Engineer: The target is an HPt domain-containing protein from unclassified Paracoccaceae: MTIVTMMERKECVEIDQAQLFQQFNLQADRDRHDLIFDVVEDIARILGRAETQYLKTDYDDLRDSLDSVVTLGRQFGFGHLSRFAQDVKCCVDGNDLVAVSSTFQRLLRVGEQSLFAIWDMPIYS

The starting design is a 69-residue minibinder: SEEEFKELRDELAEEFIEELHEILRIFAEILEEAGPEDLIEVHEAKHEKTNEAFDEYREQREELKKAFQ

Backbone model:
Amino acid sequence: MTIVTMMERKECVEIDQAQLFQQFNLQADRDRHDLIFDVVEDIARILGRAETQYLKTDYDDLRDSLDSVVTLGRQFGFGHLSRFAQDVKCCVDGNDLVAVSSTFQRLLRVGEQSLFAIWDMPIYS
Amino acid sequence: SEEEFKELRDELAEEFIEELHEILRIFAEILEEAGPEDLIEVHEAKHEKTNEAFDEYREQREELKKAFQ
Repeated sequence: MTIVTMMERKECVEIDQAQLFQQFNLQADRDRHDLIFDVVEDIARILGRAETQYLKTDYDDLRDSLDSVVTLGRQFGFGHLSRFAQDVKCCVDGNDLVAVSSTFQRLLRVGEQSLFAIWDMPIYS
Repeated sequence: SEEEFKELRDELAEEFIEELHEILRIFAEILEEAGPEDLIEVHEAKHEKTNEAFDEYREQREELKKAFQ
């Protein structure tokens, strides 16, 4: 049997709404719409830098960018984003370049999905 | 009025989301055809385009706030 692997690349992007809501409450003087946009922008800009750093094999800078993703994900309830960023970092630290490639592509997929998922949440509307 | 502000703010967000979708769709198509030697340039162009969209939205958001001060 010849298996043509059409790998399913679905990533579960579950955002902890209670944790996100907590950030809204801690910053209650800020418009929630603005806070969500700023989070989306931060995620997108950091992941963009990380992607360039990965492609240029700038692994020291990549680690710093991944740390920022981990921090943002924990702060705003993006648990899978945070965990996948940590997985990439571990693969970089372990010098497992094949695993770096696969874990980084997974991180980018969940990152892109996260950018749009947050706008569909009821607390946004 | 506050209702007018919220309506225009929501329209800005919808336009931004649509633009971001389009940027990612176009670059996904470009990346499908790109060779390995072009990946950095294509990804940098994607990031530049994405950053321009974020900057434009932020500028429009601030102008909207000024109009309703």

Where do they meet?

Analyst: Binder helix 1 covers the target's F37, F116 and W119. Helix 2 follows a largely charged target helix from D34 to K56. Every structure and binding verdict here comes from computation, with no measurement behind it. Each variant is compared with the reference, the best design so far.

Engineer: Binder L20 rests on target F116, and R58 in helix 2 forms salt bridges with target D38 and E41. Does L20M/R58P weaken the interaction?

Analyst: Yes, the predicted interaction is far weaker, and no reliable pose emerges. Proline probably disrupts the helix as well as removing the charge.

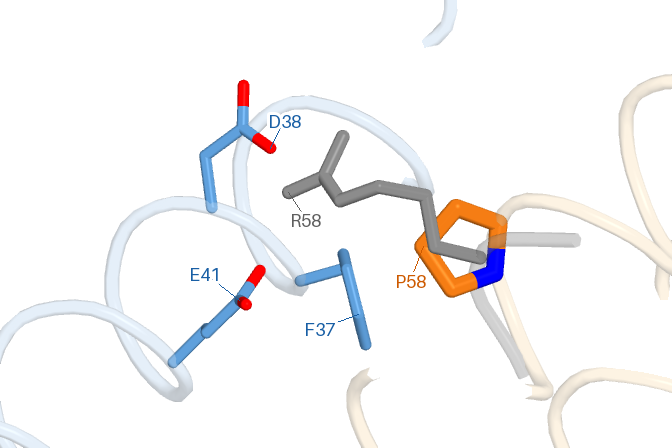
R58P is shown near target F37, D38 and E41, with the old side chain gray, the new one orange and target residues blue. Each close-up shows one of several predicted models, with close polar atoms joined by dashes; the description keeps to bonds found in a majority of the models.

Engineer: Binder F54 sits against target F37, V40, E41 and A44, a turn from R58. What happens with F54N/R58K?

Analyst: Predicted binding gets much weaker, with no dependable placement. Lysine keeps the charge, so the lost ring is a plausible cause, though neither replacement is isolated.

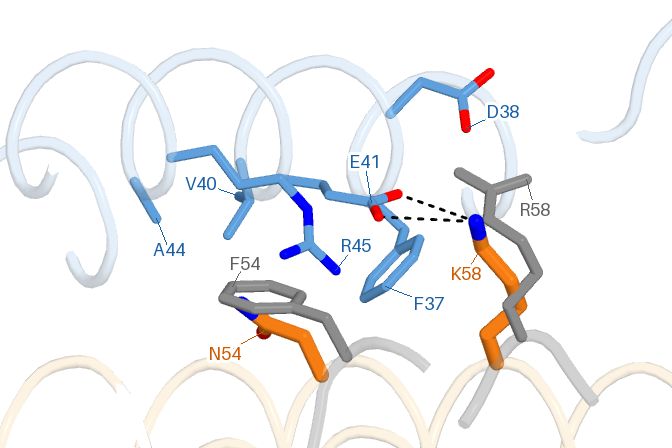
F54N/R58K is shown with target F37, D38, V40, E41 and A44.

Engineer: Binder A13 in helix 1 grazes target H33 and W119, while K65 pairs with target D34. Is A13F/K65R likely to make the binder stickier?

Analyst: Yes, it is predicted to be stickier and becomes the reference. F13 nestles against both target rings, R65 keeps the salt bridge, and binder R9 gains one to target D34. Fuller packing or better charge pairing could be responsible.

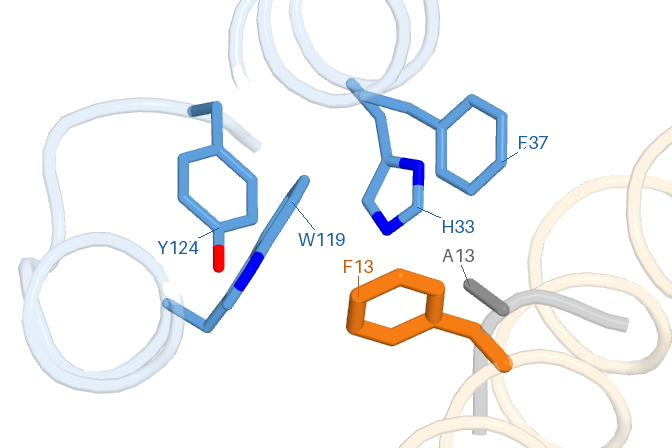
A13F is shown among target H33, F37, W119 and Y124.

Engineer: Binder R9 pairs with target D31 and D34 and touches H33; binder E44 pairs with target K56. Does R9K/E44P sacrifice binding strength?

Analyst: Yes, much of the predicted strength goes. K9 keeps both salt bridges, but P44 has no lasting contact and may distort helix 2.

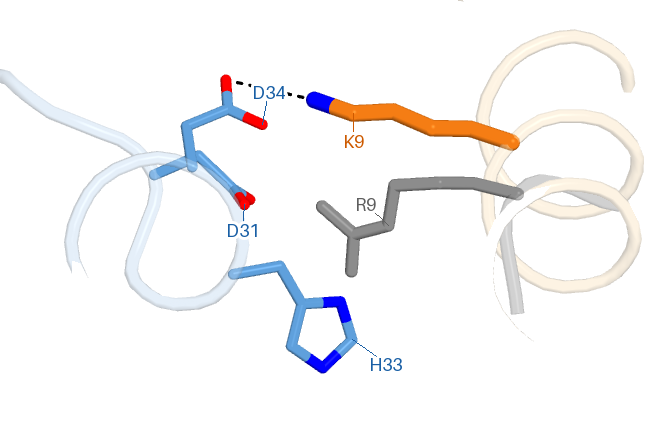
R9K is shown beside target D31, H33 and D34.

Engineer: Binder I40 leans on target L55 and K56, and F54 on the patch around target F37. I40P/F54W: good idea or bad for binding?

Analyst: Bad; predicted binding drops sharply, and the pose is uncertain. Proline may unsettle helix 2, and tryptophan may be too bulky.

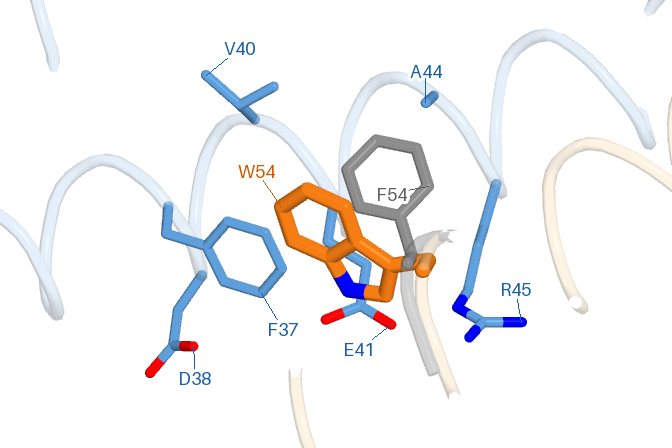
F54W, laid onto the earlier design's pose, is shown near target F37, V40, E41 and A44.

Engineer: Binder H21 touches target F116, and L39 brushes target L55. Does H21Y/L39R bring stronger binding than the reference?

Analyst: No, modelled binding weakens. Both positions keep similar contacts, which leaves the decline unexplained.

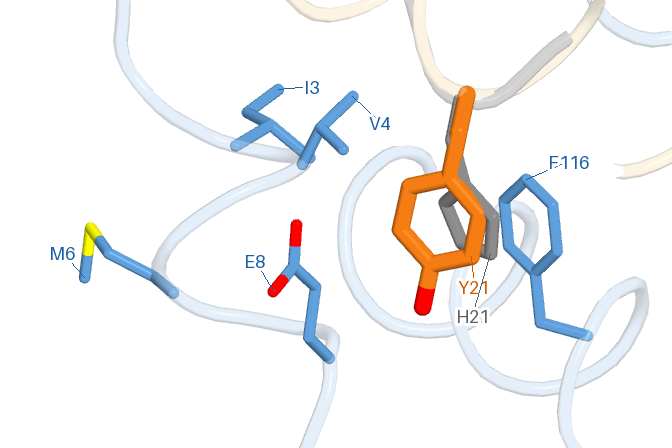
H21Y is shown with target F116, I3, V4, M6 and E8.

Engineer: Binder L24 lies against target E112 and F116, while R9 holds its two aspartates. Does R9K/L24K weaken the interaction?

Analyst: Yes, it is predicted to weaken. K24 gains a salt bridge to target E112 but leaves F116, and K9 leaves target H33. The added charge pair may not repay the lost packing.

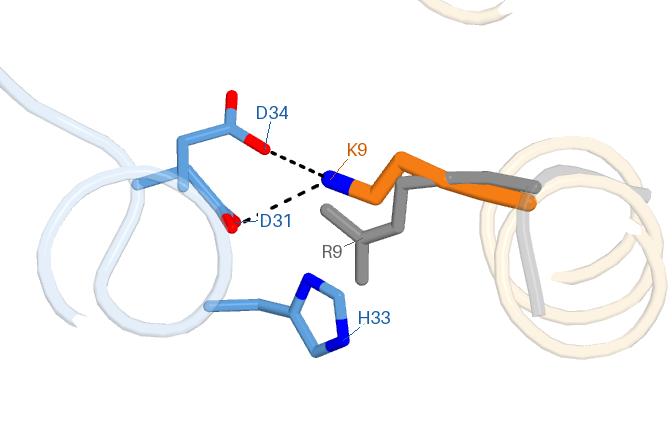
R9K is shown near target D31, H33 and D34.

Engineer: Binder F13 contacts target H33 and W119, and H21 contacts target F116. What happens if we go with F13V/H21E?

Analyst: Nothing really; predicted binding is roughly unchanged, and the reference stays. V13 retains target W119 and E21 retains F116. Binder I17 and L20 pick up target W119 and L115 respectively, perhaps compensating for the smaller side chain.

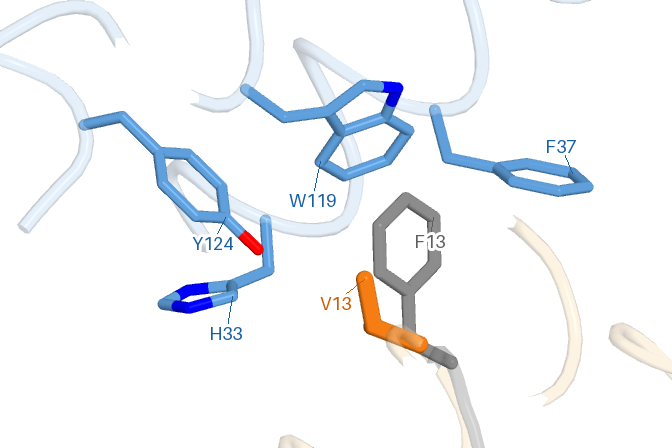
F13V is shown among target H33, F37, W119 and Y124.

Engineer: Binder R25 has no stable target partner, and R65 pairs with target D34. Is R25Y/R65I likely to be stickier?

Analyst: No, it is expected to be far less sticky. Neither new residue holds the target, so the lost salt bridge is the likely cost.

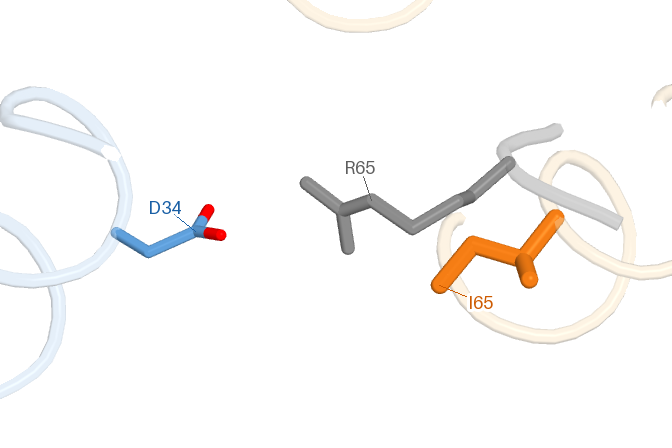
R65I is shown beside target D34.

Engineer: Back to binder R9, paired with target D31 and D34, and E44, paired with target K56. Does R9K/E44D sacrifice strength?

Analyst: Yes, computed strength falls steeply. K9 pairs only with target D31, and D44 merely skims target T52. Both charges survive, which suggests that reach matters.

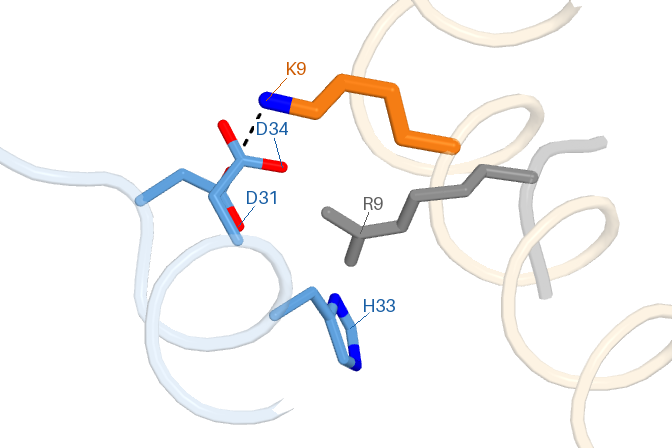
R9K is shown with target D31, H33 and D34.

Engineer: At those same salt bridges, is R9A/E44D a good idea or a bad one?

Analyst: A bad one, with a large predicted drop. A9 hardly reaches target H33 and Y124, while D44 hydrogen-bonds to target T52. Aspartate again seems too short for target K56.

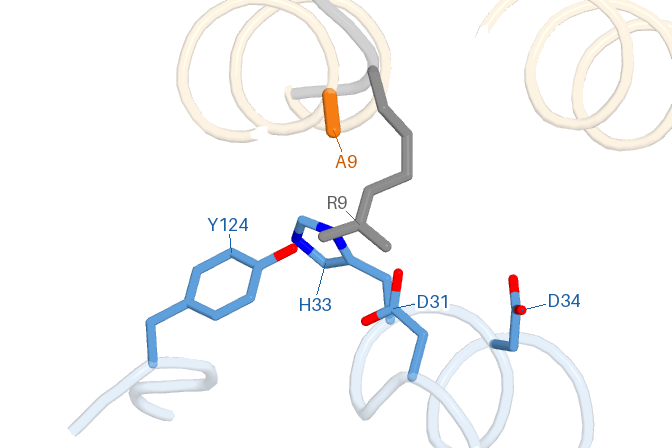
R9A is shown with target D31, H33, D34 and Y124.

Engineer: In helix 2, H43 hydrogen-bonds to target E51 and touches L55, while H47 lies over target G48. Does H43N/H47N bring stronger binding than the reference?

Analyst: Yes, stronger binding is predicted, and this becomes the reference. Both asparagines hydrogen-bond to the backbone of target G48. N43 also bonds to target T52 while resting against E51 and L55. Glycine leaves the backbone accessible, which probably suits compact amides.

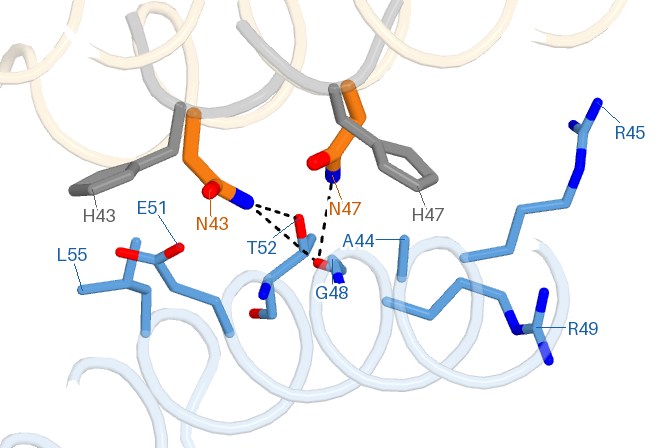
H43N/H47N is shown along target G48, E51, T52 and L55.

Engineer: Binder E44 now touches target T52 as well as K56, and R9 keeps its aspartates. Does R9L/E44L weaken the interaction?

Analyst: Yes, greatly, in the prediction. L44 still touches target T52, and L9 just grazes D31. Leucine cannot form salt bridges, and losing the one to target K56 plausibly hurts.

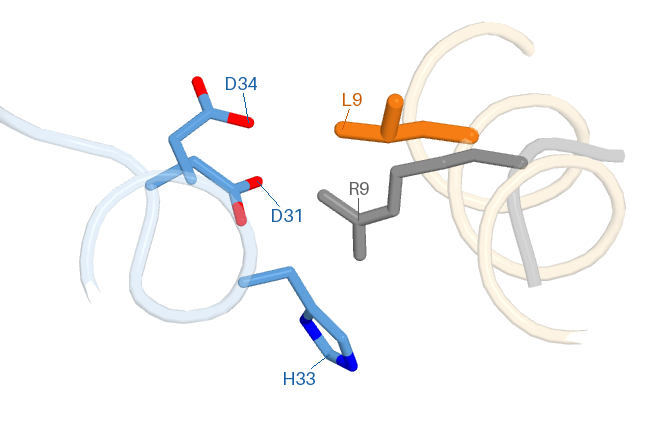
R9L is shown beside target D31, H33 and D34.

Engineer: Binder L20 meets target F116, and F54 covers target F37, V40, E41 and A44. What happens with L20F/F54Y?

Analyst: Modelled binding gets weaker. Both new rings reach target W119, but Y54 trades target V40 for R45, and binder I17 loses target F116. The added bulk may disturb a close fit.

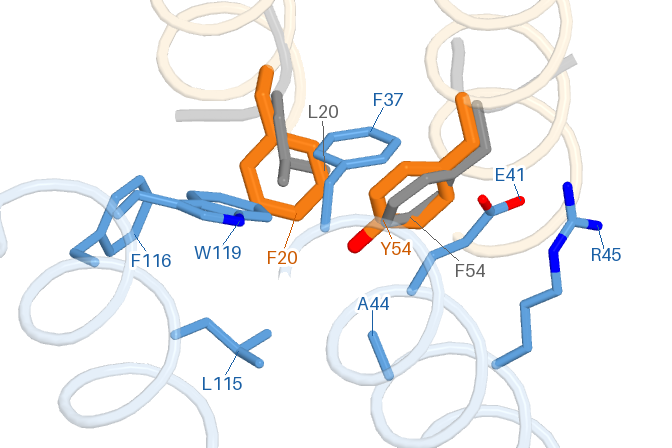
L20F/F54Y is shown with target F37, R45, F116 and W119.

Engineer: Binder F13 now touches target H33, F37 and W119, and R58 bridges target D38 and E41. Is F13Y/R58F likely to be stickier?

Analyst: No, far less sticky by prediction. Y13 keeps the same neighbours, whereas F58 finds no steady partner, pointing to the lost salt bridges.

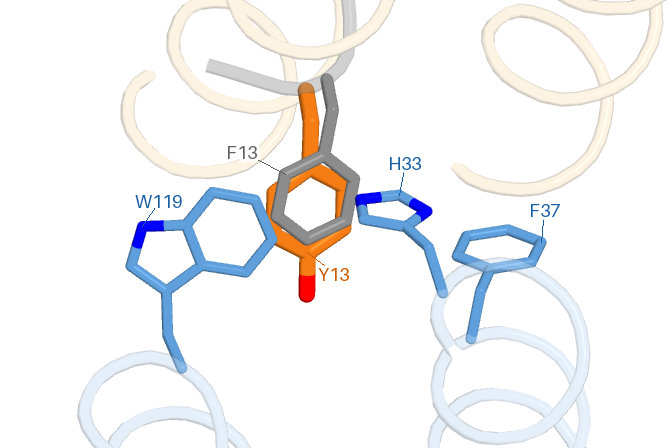
F13Y is shown against target H33, F37 and W119.

Engineer: Binder I40 contacts target L55 and K56, and R65 pairs with target D34. Does I40L/R65Y sacrifice strength?

Analyst: Yes, a large loss is predicted. L40 keeps its neighbours and adds target T52. Y65 hydrogen-bonds to target D34, but a neutral side chain is probably a poor substitute for the charge.

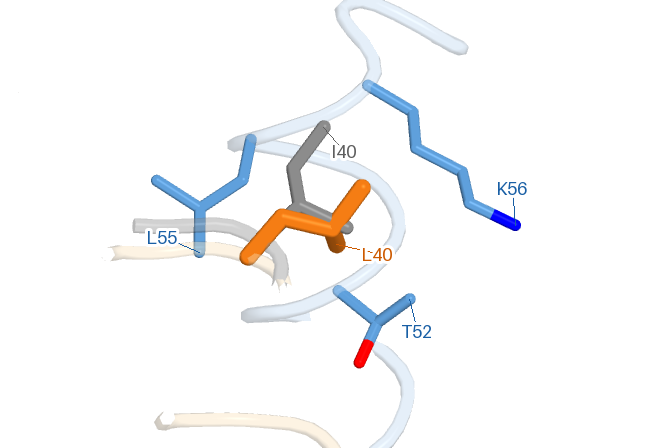
I40L is shown near target T52, L55 and K56.

Engineer: Binder N47 bonds to the backbone of target G48, and R58 pairs with target D38 and E41. N47H/R58D: good idea or bad?

Analyst: Bad; computed binding drops heavily. H47 keeps the backbone bond and adds one to target E51. D58 puts a negative charge beside target E41, likely turning attraction into repulsion.

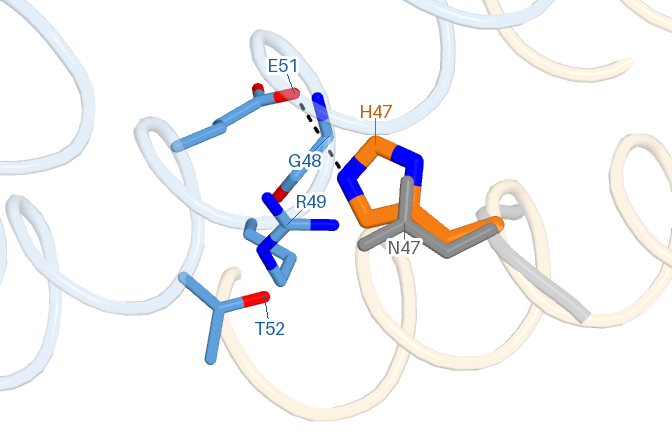
N47H is shown with target G48, R49, E51 and T52.

Engineer: Binder D55 pairs with target R45 but sits near the like-charged target E41; R9 still holds target D31 and D34. Does R9Q/D55G bring stronger binding?

Analyst: No; predicted binding about matches the reference, which stays. Neither new residue keeps a steady contact, but binder R61 gains a salt bridge to target D31, and Y57 bonds to target H33. These gains and the relieved repulsion may offset the losses. R9 is evidently dispensable here, so it may not explain the earlier drops.

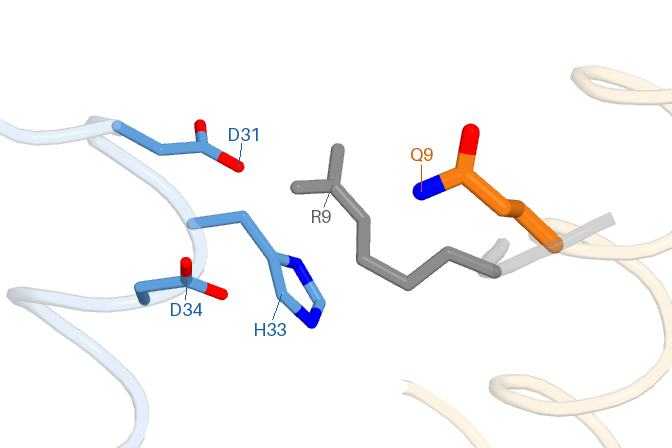
R9Q is shown near target D31, H33 and D34.

Engineer: Binder N47 bonds to target G48, and F54 covers the patch around target F37 and V40. Does N47F/F54H weaken the interaction?

Analyst: Yes, the modelled interaction is far weaker. F47 lies on target R45 and G48 without the backbone bond, and H54 retains only target E41. Lost hydrogen bonding and lost hydrophobic packing may both contribute.

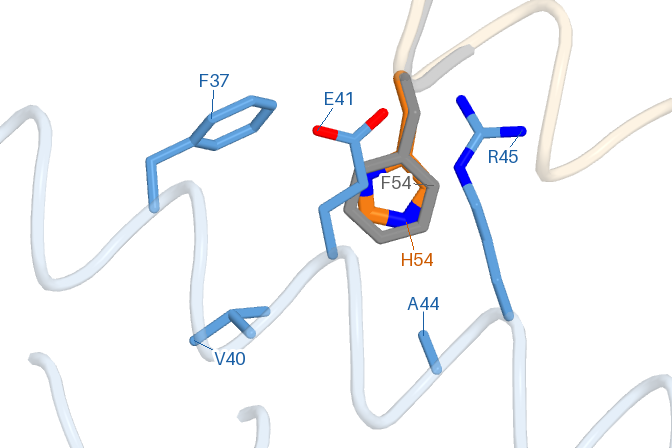
F54H is shown with target F37, V40, E41, A44 and R45.

Engineer: Which design comes out best overall?

Analyst: The one carrying A13F/H43N/H47N/K65R, with a confidently modelled interface and far better predicted binding than the start: SEEEFKELRDELFEEFIEELHEILRIFAEILEEAGPEDLIEVNEAKNEKTNEAFDEYREQREELRKAFQ

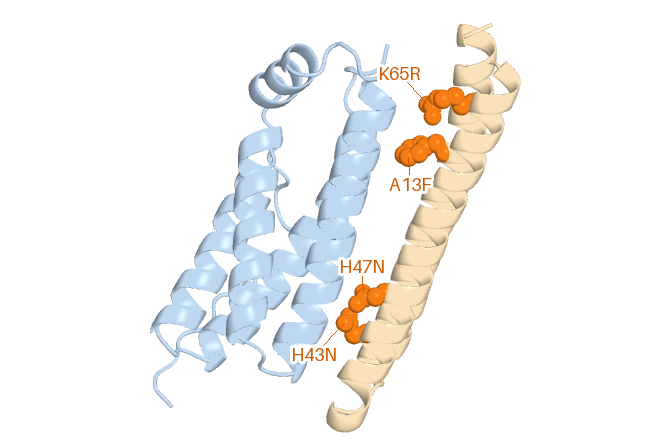
The final complex is shown with the target pale blue, the binder pale orange and side chains that differ from the start as orange spheres.

Engineer: What does this target want from a binder?

Analyst: The replacements come in pairs, so individual roles are inferred. The predictions favor positive charge facing the target's acids, with binder R58 at target D38 and E41, and R65 at target D34. At binder position 44 they favor glutamate, long enough to reach target K56.

They also favor phenylalanine at binder position 54, leucines at 20 and 24 against target F116, and a hydrophobic residue at 13 against target W119. Asparagines at binder positions 43 and 47 together suit the backbone at target G48.

The things to avoid are prolines in helix 2, neutral replacements at binder positions 44, 58 and 65, a shorter acid at 44, any acid at 58, and larger or more polar side chains at 54.